The binder, a nanobody, covers a surface of the Holliday junction resolvase RuvX from Bacillota where a loop and a short strand lie beside helices. Exposed hydrophobic side chains make up much of this patch, with polar groups around them.

Target: MSRAMGLDVGTKTIGIAFSDPTYLIAQAHSTLKRTQLSQDLAAVERLIQEQDVREIVIGLPKHMNNQLSDSARRAQSFGAELRKKGYSIEYQDERLSTKSASQVLMKTGVRRENRKKHVDAVAATFILQQWLDRRSKQQ

Starting nanobody: QVQLQESGGGLVQPGGSLRLSCAASGSISSLLSVGWYRQAPGKQRELVAAIWFLIRPIYADSVKGRFTISRDNAKNTVYLQMNSLKPEDTAVYYCTASSLDELAEYWGQGTQVTVSS

Here is the predicted structure of the unmutated complex.
């Protein structure tokens, strides 16, 4: 049984989420500390294999005027490297997902300092959940 | 560490109702999602219902309109109200929870639900 993976690709970290095997709910998994591109790709690839991932969804943080941001270009570059390795990559508009992630972490009672540790993984979960919801409507 | 214990399963006739409870012990404040999976004999485990990030419930299509998930923070308990039960709902039901603090999924031991005439 396969899962979908959600990625929030940042400058220093990559937020990682996975779906359940029935593609209904996204759950936060981890935050990968970035080092070098080749090592980052290898770490993500290991997770893809361990979780039997068939769909990879990468957040695309466009500007509010729908233009690509530096962050969107970073996400596309990372996705292009994975696509070269043969993986199926989709992009999900993630404008405001960091704000949503921060609001969730405030509600859970996680200390403010610890919210920074988790916000990227939660953001990846919002990215993936939006994709899951859209996929469900197309079925 | 979080420990989950299900209760409320049993034998019920088609059209009947059951309420499953899942008591959580340990630190529940770090849990981001809580939910229920089920596994019927010879079938794969499937998600039934979950409360996604304390924001909204998500249900499998097969149970929408019949099942309701809820959470009572004061009692550290998650509930699954199951109405209009059908024989195809027969399964072992597992309570689950996820946490960022340990990057872990927690599972209960399961409770049997049998819907039969």
């Amino acid at each position: 049984m396969s899962r979908a993976m959600g990625l929030d690709v940042g400058t220093k970290t990559i937020g990682i989420a996975f779906s359940d095997p029935t593609y209904l709910i996204a759950q936060a998994h981890s935050t990968l500390k970035r080092t070098q591109l080749s090592q980052d790709l290898a770490a993500v690839e290991r997770l893809i294999q361990e979780q039997d991932v068939r769909e990879i969804v990468i957040g695309l943080p466009k500007h509010m005027n729908n233009q690509l941001s530096d962050s969107a270009r970073r996400a596309q570059s990372f996705g292009a490297e994975l696509r070269k390795k043969g993986y199926s990559i989709e992009y999900q508009d993630e404008r405001l997902s960091t704000k949503s992630a921060s609001q969730v972490l405030m509600k859970t009672g996680v200390r403010r300092e610890n919210r920074k540790k988790h916000v990227d993984a939660v953001a990846a979960t919002f990215i993936l959940q939006q994709w899951l919801d859209r996929r469900s409507k197309q079925q | 560490q979080v420990q989950l214990q299900e209760s409320g399963g049993g034998l019920v006739q088609p059209g009947g109702s059951l309420r499953l409870s899942c008591a959580a012990s340990g630190s529940i404040s770090s849990l981001l999602s809580v939910g229920w999976y089920r596994q019927a004999p010879g079938k794969q485990r499937e998600l039934v219902a979950a409360i996604w990030f304390l924001i909204r419930p998500i249900y499998a299509d097969s149970v929408k309109g019949r099942f309701t998930i809820s959470r009572d923070n004061a009692k550290n308990t998650v509930y699954l109200q199951m109405n209009s039960l059908k024989p195809e709902d027969t399964a072992v039901y597992y309570c689950t929870a996820s946490s960022l603090d340990e990057l872990a999924e927690y599972w209960g031991q399961g409770t049997q639900v049998t819907v039969s005439s």

Numbering runs sequentially along each chain, without an antibody scheme. All structures and binding changes are computed predictions, unconfirmed by measurement.

Initially, binder W52 and F53 in CDR2 rest against target T125 and F126, and binder R56 forms a salt bridge with target D133. Framework L47 and CDR2's I58 cover target L24 and I25, while CDR3's L100 meets target A28 and H118. Each round mutates the best design so far, called the template. Below, residues belong to the binder unless marked as the target's.

## Round 1: S29N, L100F

The S29N/L100F variant's engagement with the target likely remains steady. N29 in CDR1 only grazes the target, as serine did. F100 leaves target A28 for L105, V110 and V122 while keeping H118, but this wider hydrophobic reach brings no net gain. The template stays.

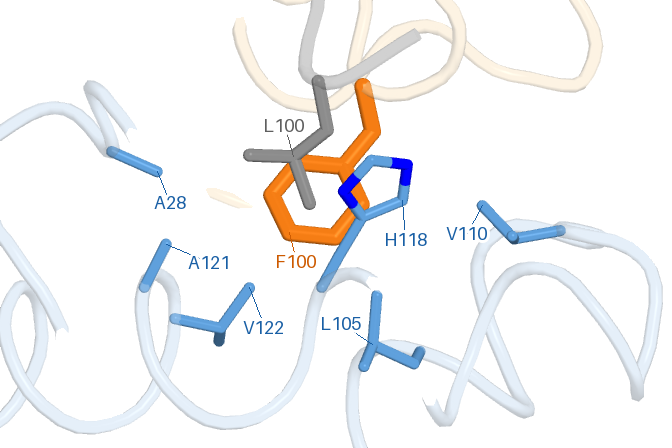
L100F near target L105, V110, H118 and V122, with the old side chain gray, the new one orange and target residues blue. Throughout, dashed lines are the polar contacts of just the one model drawn; the discussion ignores those that don't recur across predictions.

## Round 2: E105L

The prediction is that E105L leaves binding about unchanged, so it is not kept. This CDR3 position only brushes target Q27 with either side chain, suggesting that its charge contributes little here.

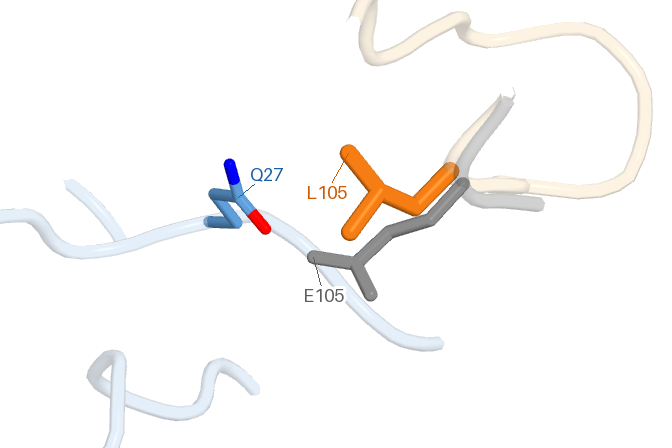
E105L beside target Q27.

## Round 3: W52R

Following W52R, the target is expected to be bound far worse than by the template. Tryptophan lies against target I25, T125, F126 and Q129 and hydrogen-bonds to the backbone of target A26. With arginine, no reliable pose emerges. A flexible, charged chain probably cannot replace the broad ring.

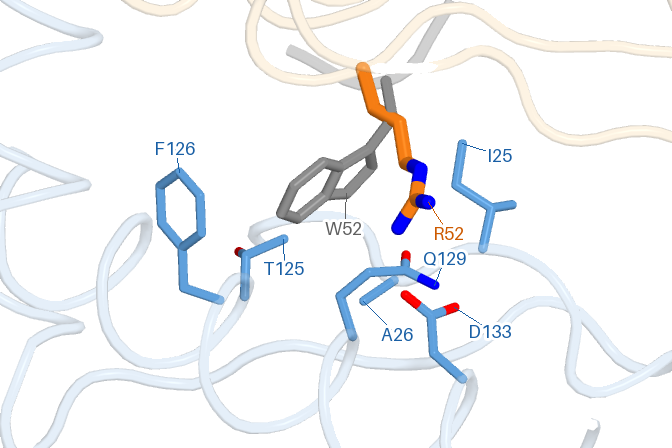
W52R amid target I25, A26, T125, F126 and Q129.

## Round 4: F53G, R56Q

With F53G and R56Q, predicted binding is diminished. Glycine gives up phenylalanine's contacts with target V104, V122, T125 and F126, and glutamine loses the salt bridge to target D133. Either loss could be responsible.

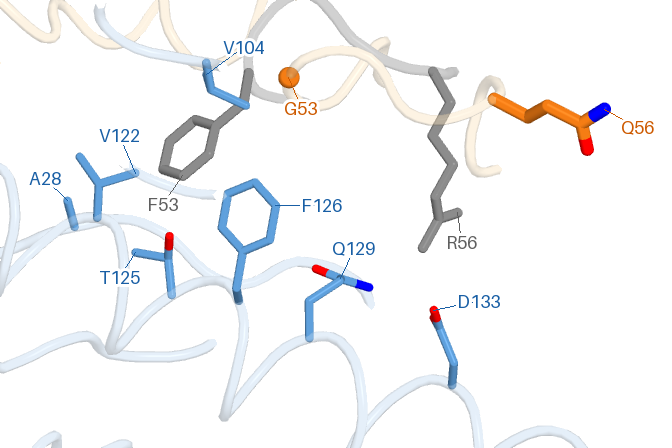
F53G and R56Q facing target V104, V122, F126 and D133.

## Round 5: D101E, E102T

The D101E/E102T variant's engagement with the target likely intensifies. In CDR3, D101 only skims target H118, whereas E101 makes a backbone hydrogen bond to it. Position 102 has no lasting contact before or after, but L103 now reaches target H29. The loop may sit better, though neither mutation can be credited alone. This becomes the template.

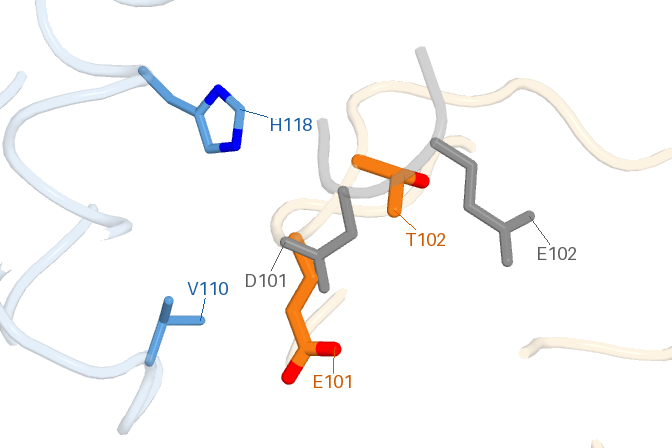
D101E and E102T near target V110 and H118.

## Round 6: L32F, E101P, T102K, L103T

The prediction is that L32F, E101P, T102K and L103T together weaken binding greatly. F32 in CDR1 gains target L105 and V122, and K102 makes only glancing contact. P101 trades the bond to target H118 for one to A28. T103 bonds to target Q27 but abandons leucine's contacts with A28, H29 and H118. The new contacts apparently cannot make up for a rearranged CDR3.

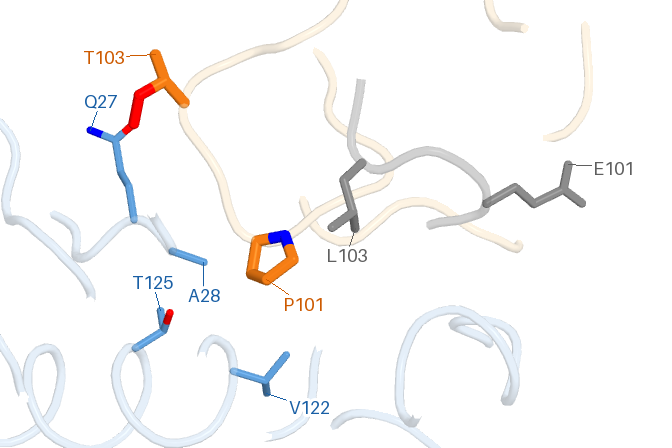
L103T and E101P near target Q27, A28 and V122, with the old binder laid onto the new pose.

## Round 7: L32I, S33G, F53W, E105R

Following L32I, S33G, F53W and E105R, the target is expected to be bound worse than by the template. I32 and G33 make no stable contact, R105 merely brushes target Q27, and W53 meets the same residues as phenylalanine. W52 loses target T125, perhaps crowded by its larger neighbour.

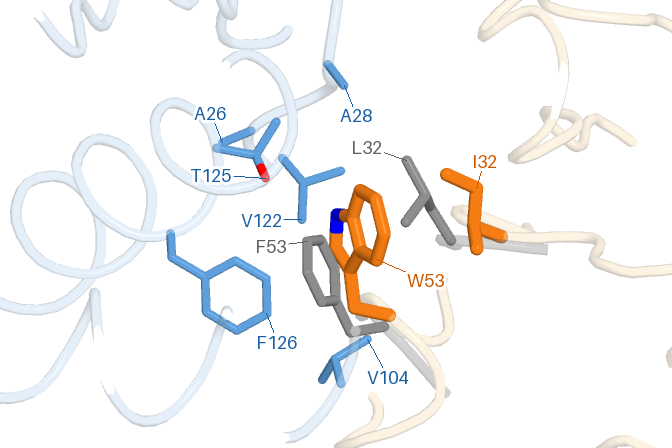
F53W and L32I near target V104, V122, T125 and F126.

## Round 8: L32I, W52S, I58L, Y59G

With L32I, W52S, I58L and Y59G, predicted binding is diminished. I32 reaches target T108, L58 still covers target L24 and I25, and position 59 remains peripheral. Little S52 keeps only target I25, making the missing tryptophan ring and its hydrogen bonds the likeliest cause.

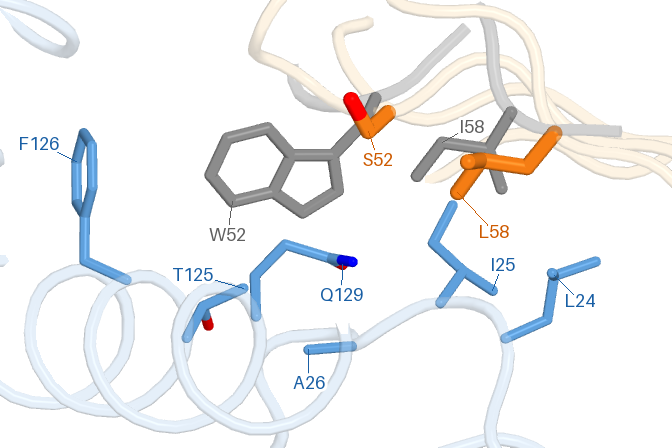
W52S and I58L near target L24, I25, A26 and F126.

## Round 9: E105L

On the current template, the E105L variant's engagement with the target likely remains steady. Leucine sits more closely against target Q27 than glutamate does, but covering this polar side chain seems to earn little. E105 stays.

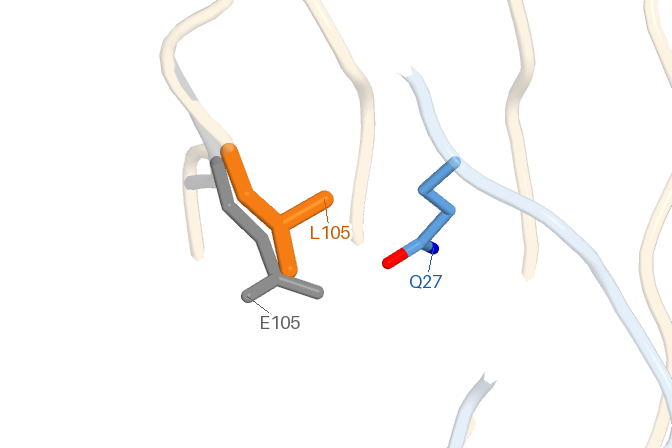
E105L next to target Q27.

## Round 10: S33D, F53Y, R56K, T102V

The prediction is that S33D, F53Y, R56K and T102V leave binding about unchanged. Y53 retains the ring's contacts and adds a hydrogen bond to target T125, while K56 preserves the positive charge and the salt bridge to target D133. D33 and V102 touch the target only lightly. The set is tolerated but not kept.

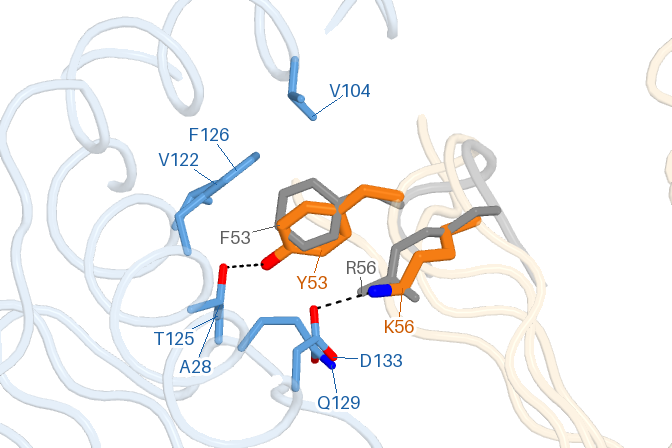
F53Y and R56K facing target T125, F126 and D133.

## Round 11: R56Y

Following R56Y, the target is expected to be bound worse than by the template. Tyrosine only grazes target V104 and leaves the acidic target D133 without its partner, which probably explains the decline.

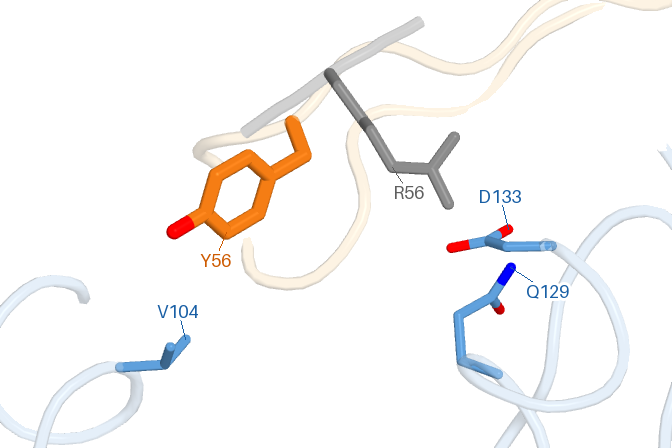
R56Y with target V104, Q129 and D133.

## Round 12: W52H, F53P, R56S, L103F

With W52H, F53P, R56S and L103F, predicted binding is sharply diminished. The variant has no trustworthy pose, so its contacts cannot be read. Altering the main CDR2 contacts together with L103 plausibly removes too much support at once.

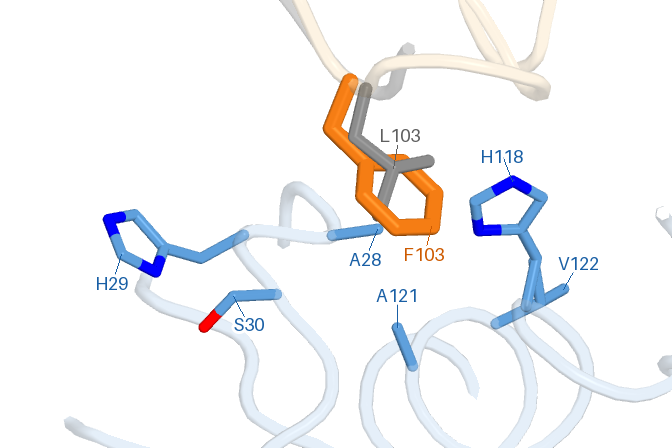
L103F near target A28, H29 and H118.

## Round 13: S98Q

The S98Q variant's engagement with the target likely intensifies. Serine in CDR3 makes no lasting contact, whereas the longer glutamine lies along target Q27 and hydrogen-bonds to the backbone of target A28. Its amide appears well suited to this exposed strand. E101 also gains a hydrogen bond to target N114. This becomes the template.

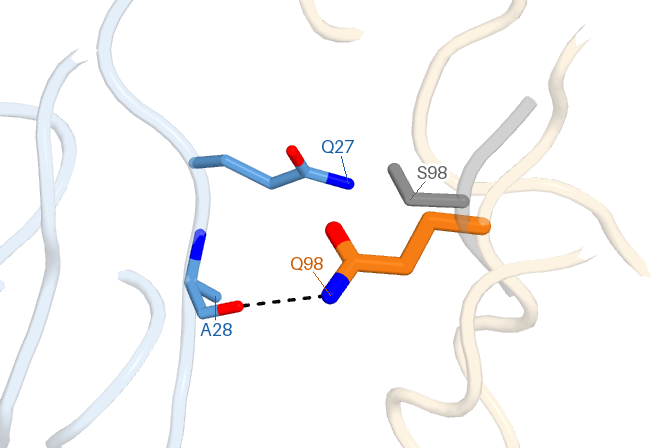
S98Q beside target Q27 and A28.

## Round 14: W52R, Y59H, L100I, T102D

The prediction is that W52R, Y59H, L100I and T102D weaken binding. Here R52 hydrogen-bonds to target A26 and Q129 but misses T125 and F126, suggesting that polar bonds cannot replace the ring's coverage. I100 exchanges target T108 for H118, while H59 and D102 contribute little contact.

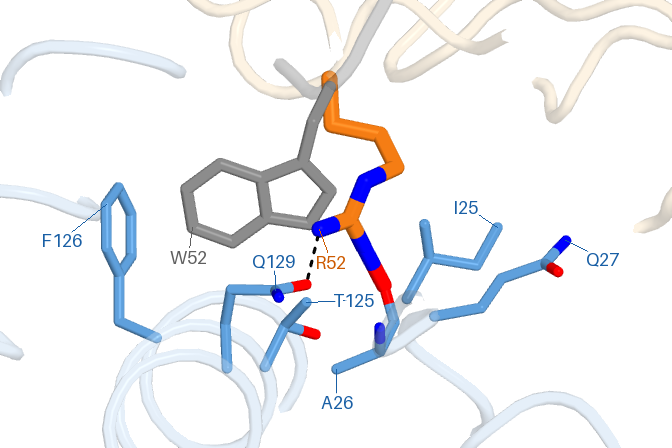
W52R near target I25, A26, F126 and Q129.

## Round 15: R56Q, E105T

Following R56Q and E105T, the target is expected to be bound worse than by the template. Q56 loses the salt bridge to target D133, and the shorter T105 loses the hydrogen bond that E105 makes to target Q27 in this template. Neither finds a new partner.

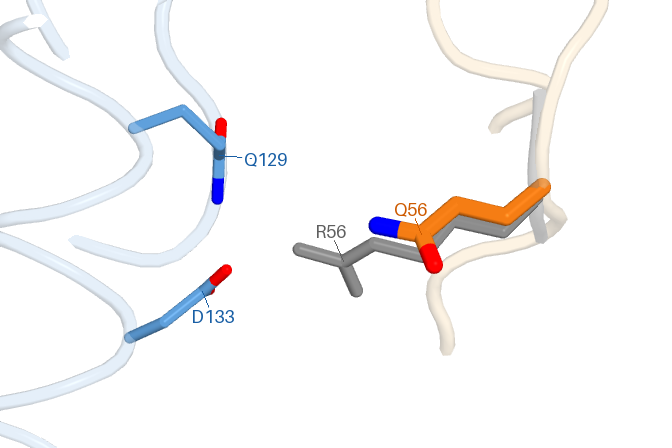
R56Q near target Q129 and D133.

## Round 16: Y59M, Q98T, L100T, L103S

With Y59M, Q98T, L100T and L103S, predicted binding is sharply diminished. M59 stays peripheral, but T98 loses the bond to target A28. T100 gives up target L105, T108 and V110 for a backbone bond to H118, and S103 loses contact. Small polar side chains seem to leave CDR3 too little grip.

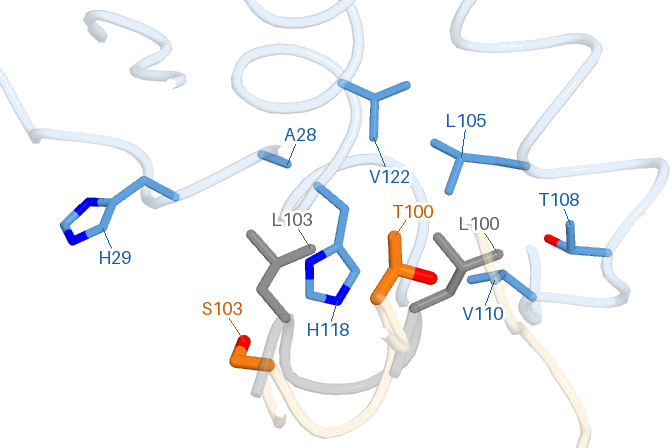
L100T and L103S near target A28, L105, T108, V110 and H118.

## Round 17: R56Q

The R56Q variant's engagement with the target likely fades. Neutral glutamine only brushes target D133, and I55 slips off target F126. With no other mutation present, this supports the value of the salt bridge in this template.

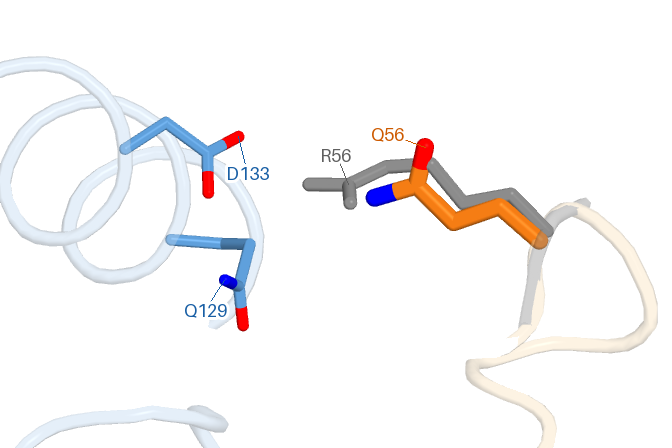
R56Q alongside target Q129 and D133.

## Round 18: F53A, I55T, R56Q, P57L

The prediction is that F53A, I55T, R56Q and P57L together strengthen binding. A53 keeps only target F126, T55 loses isoleucine's contacts, and position 57 remains out of contact. Yet Q56 now hydrogen-bonds to target D133, L54 reaches target T108, and L100 gains target V122. Replacing proline and shrinking position 53 may let the loops resettle, but no mutation can be credited alone. All are kept.

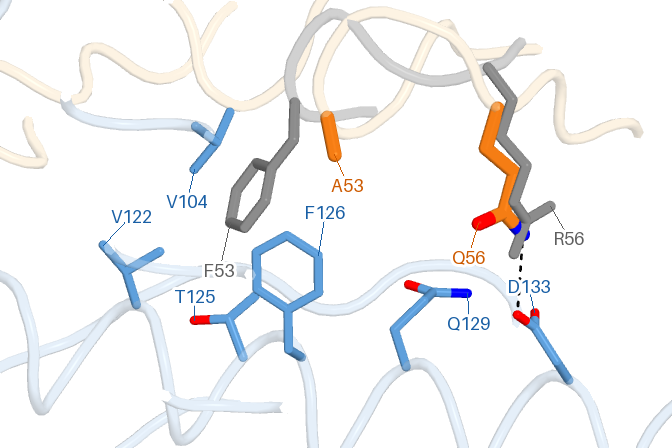
F53A and R56Q facing target V122, F126 and D133.

## The resulting design

The last template is the best overall, with a confidently modelled interface and far better predicted binding than the start. It carries F53A, I55T, R56Q, P57L, S98Q, D101E and E102T.

Final nanobody: QVQLQESGGGLVQPGGSLRLSCAASGSISSLLSVGWYRQAPGKQRELVAAIWALTQLIYADSVKGRFTISRDNAKNTVYLQMNSLKPEDTAVYYCTAQSLETLAEYWGQGTQVTVSS

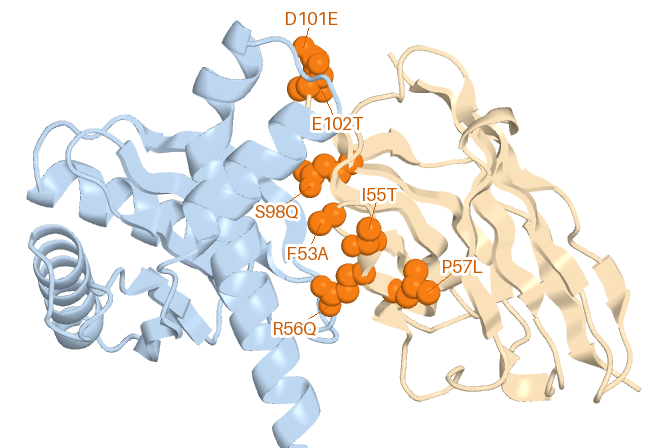
The final complex, with the target pale blue, the binder pale orange and side chains that differ from the start as orange spheres.

The predictions favor tryptophan at binder position 52, spanning target I25, T125 and F126 and bonding to the A26 backbone. Aliphatic side chains cover the surrounding surface: L47 and I58 on target L24 and I25, L100 on target V104, L105, T108 and V122, and L103 on target A28 and H118.

Polar partners complete the modelled interface, with Q98 bonding to the target's A28 backbone and E101 to target R111, N114 and H118. Position 56 does best when it engages target D133, through a positive charge or, in the altered CDR2, a glutamine hydrogen bond. Position 53 can be aromatic or, in that same altered loop, alanine.

The predictions argue against replacing W52, leaving target D133 unpartnered, or shrinking the CDR3 leucines together to small polar residues. They also favor judging a loop as a whole, since a mutation that costs predicted binding alone can belong to a better combination.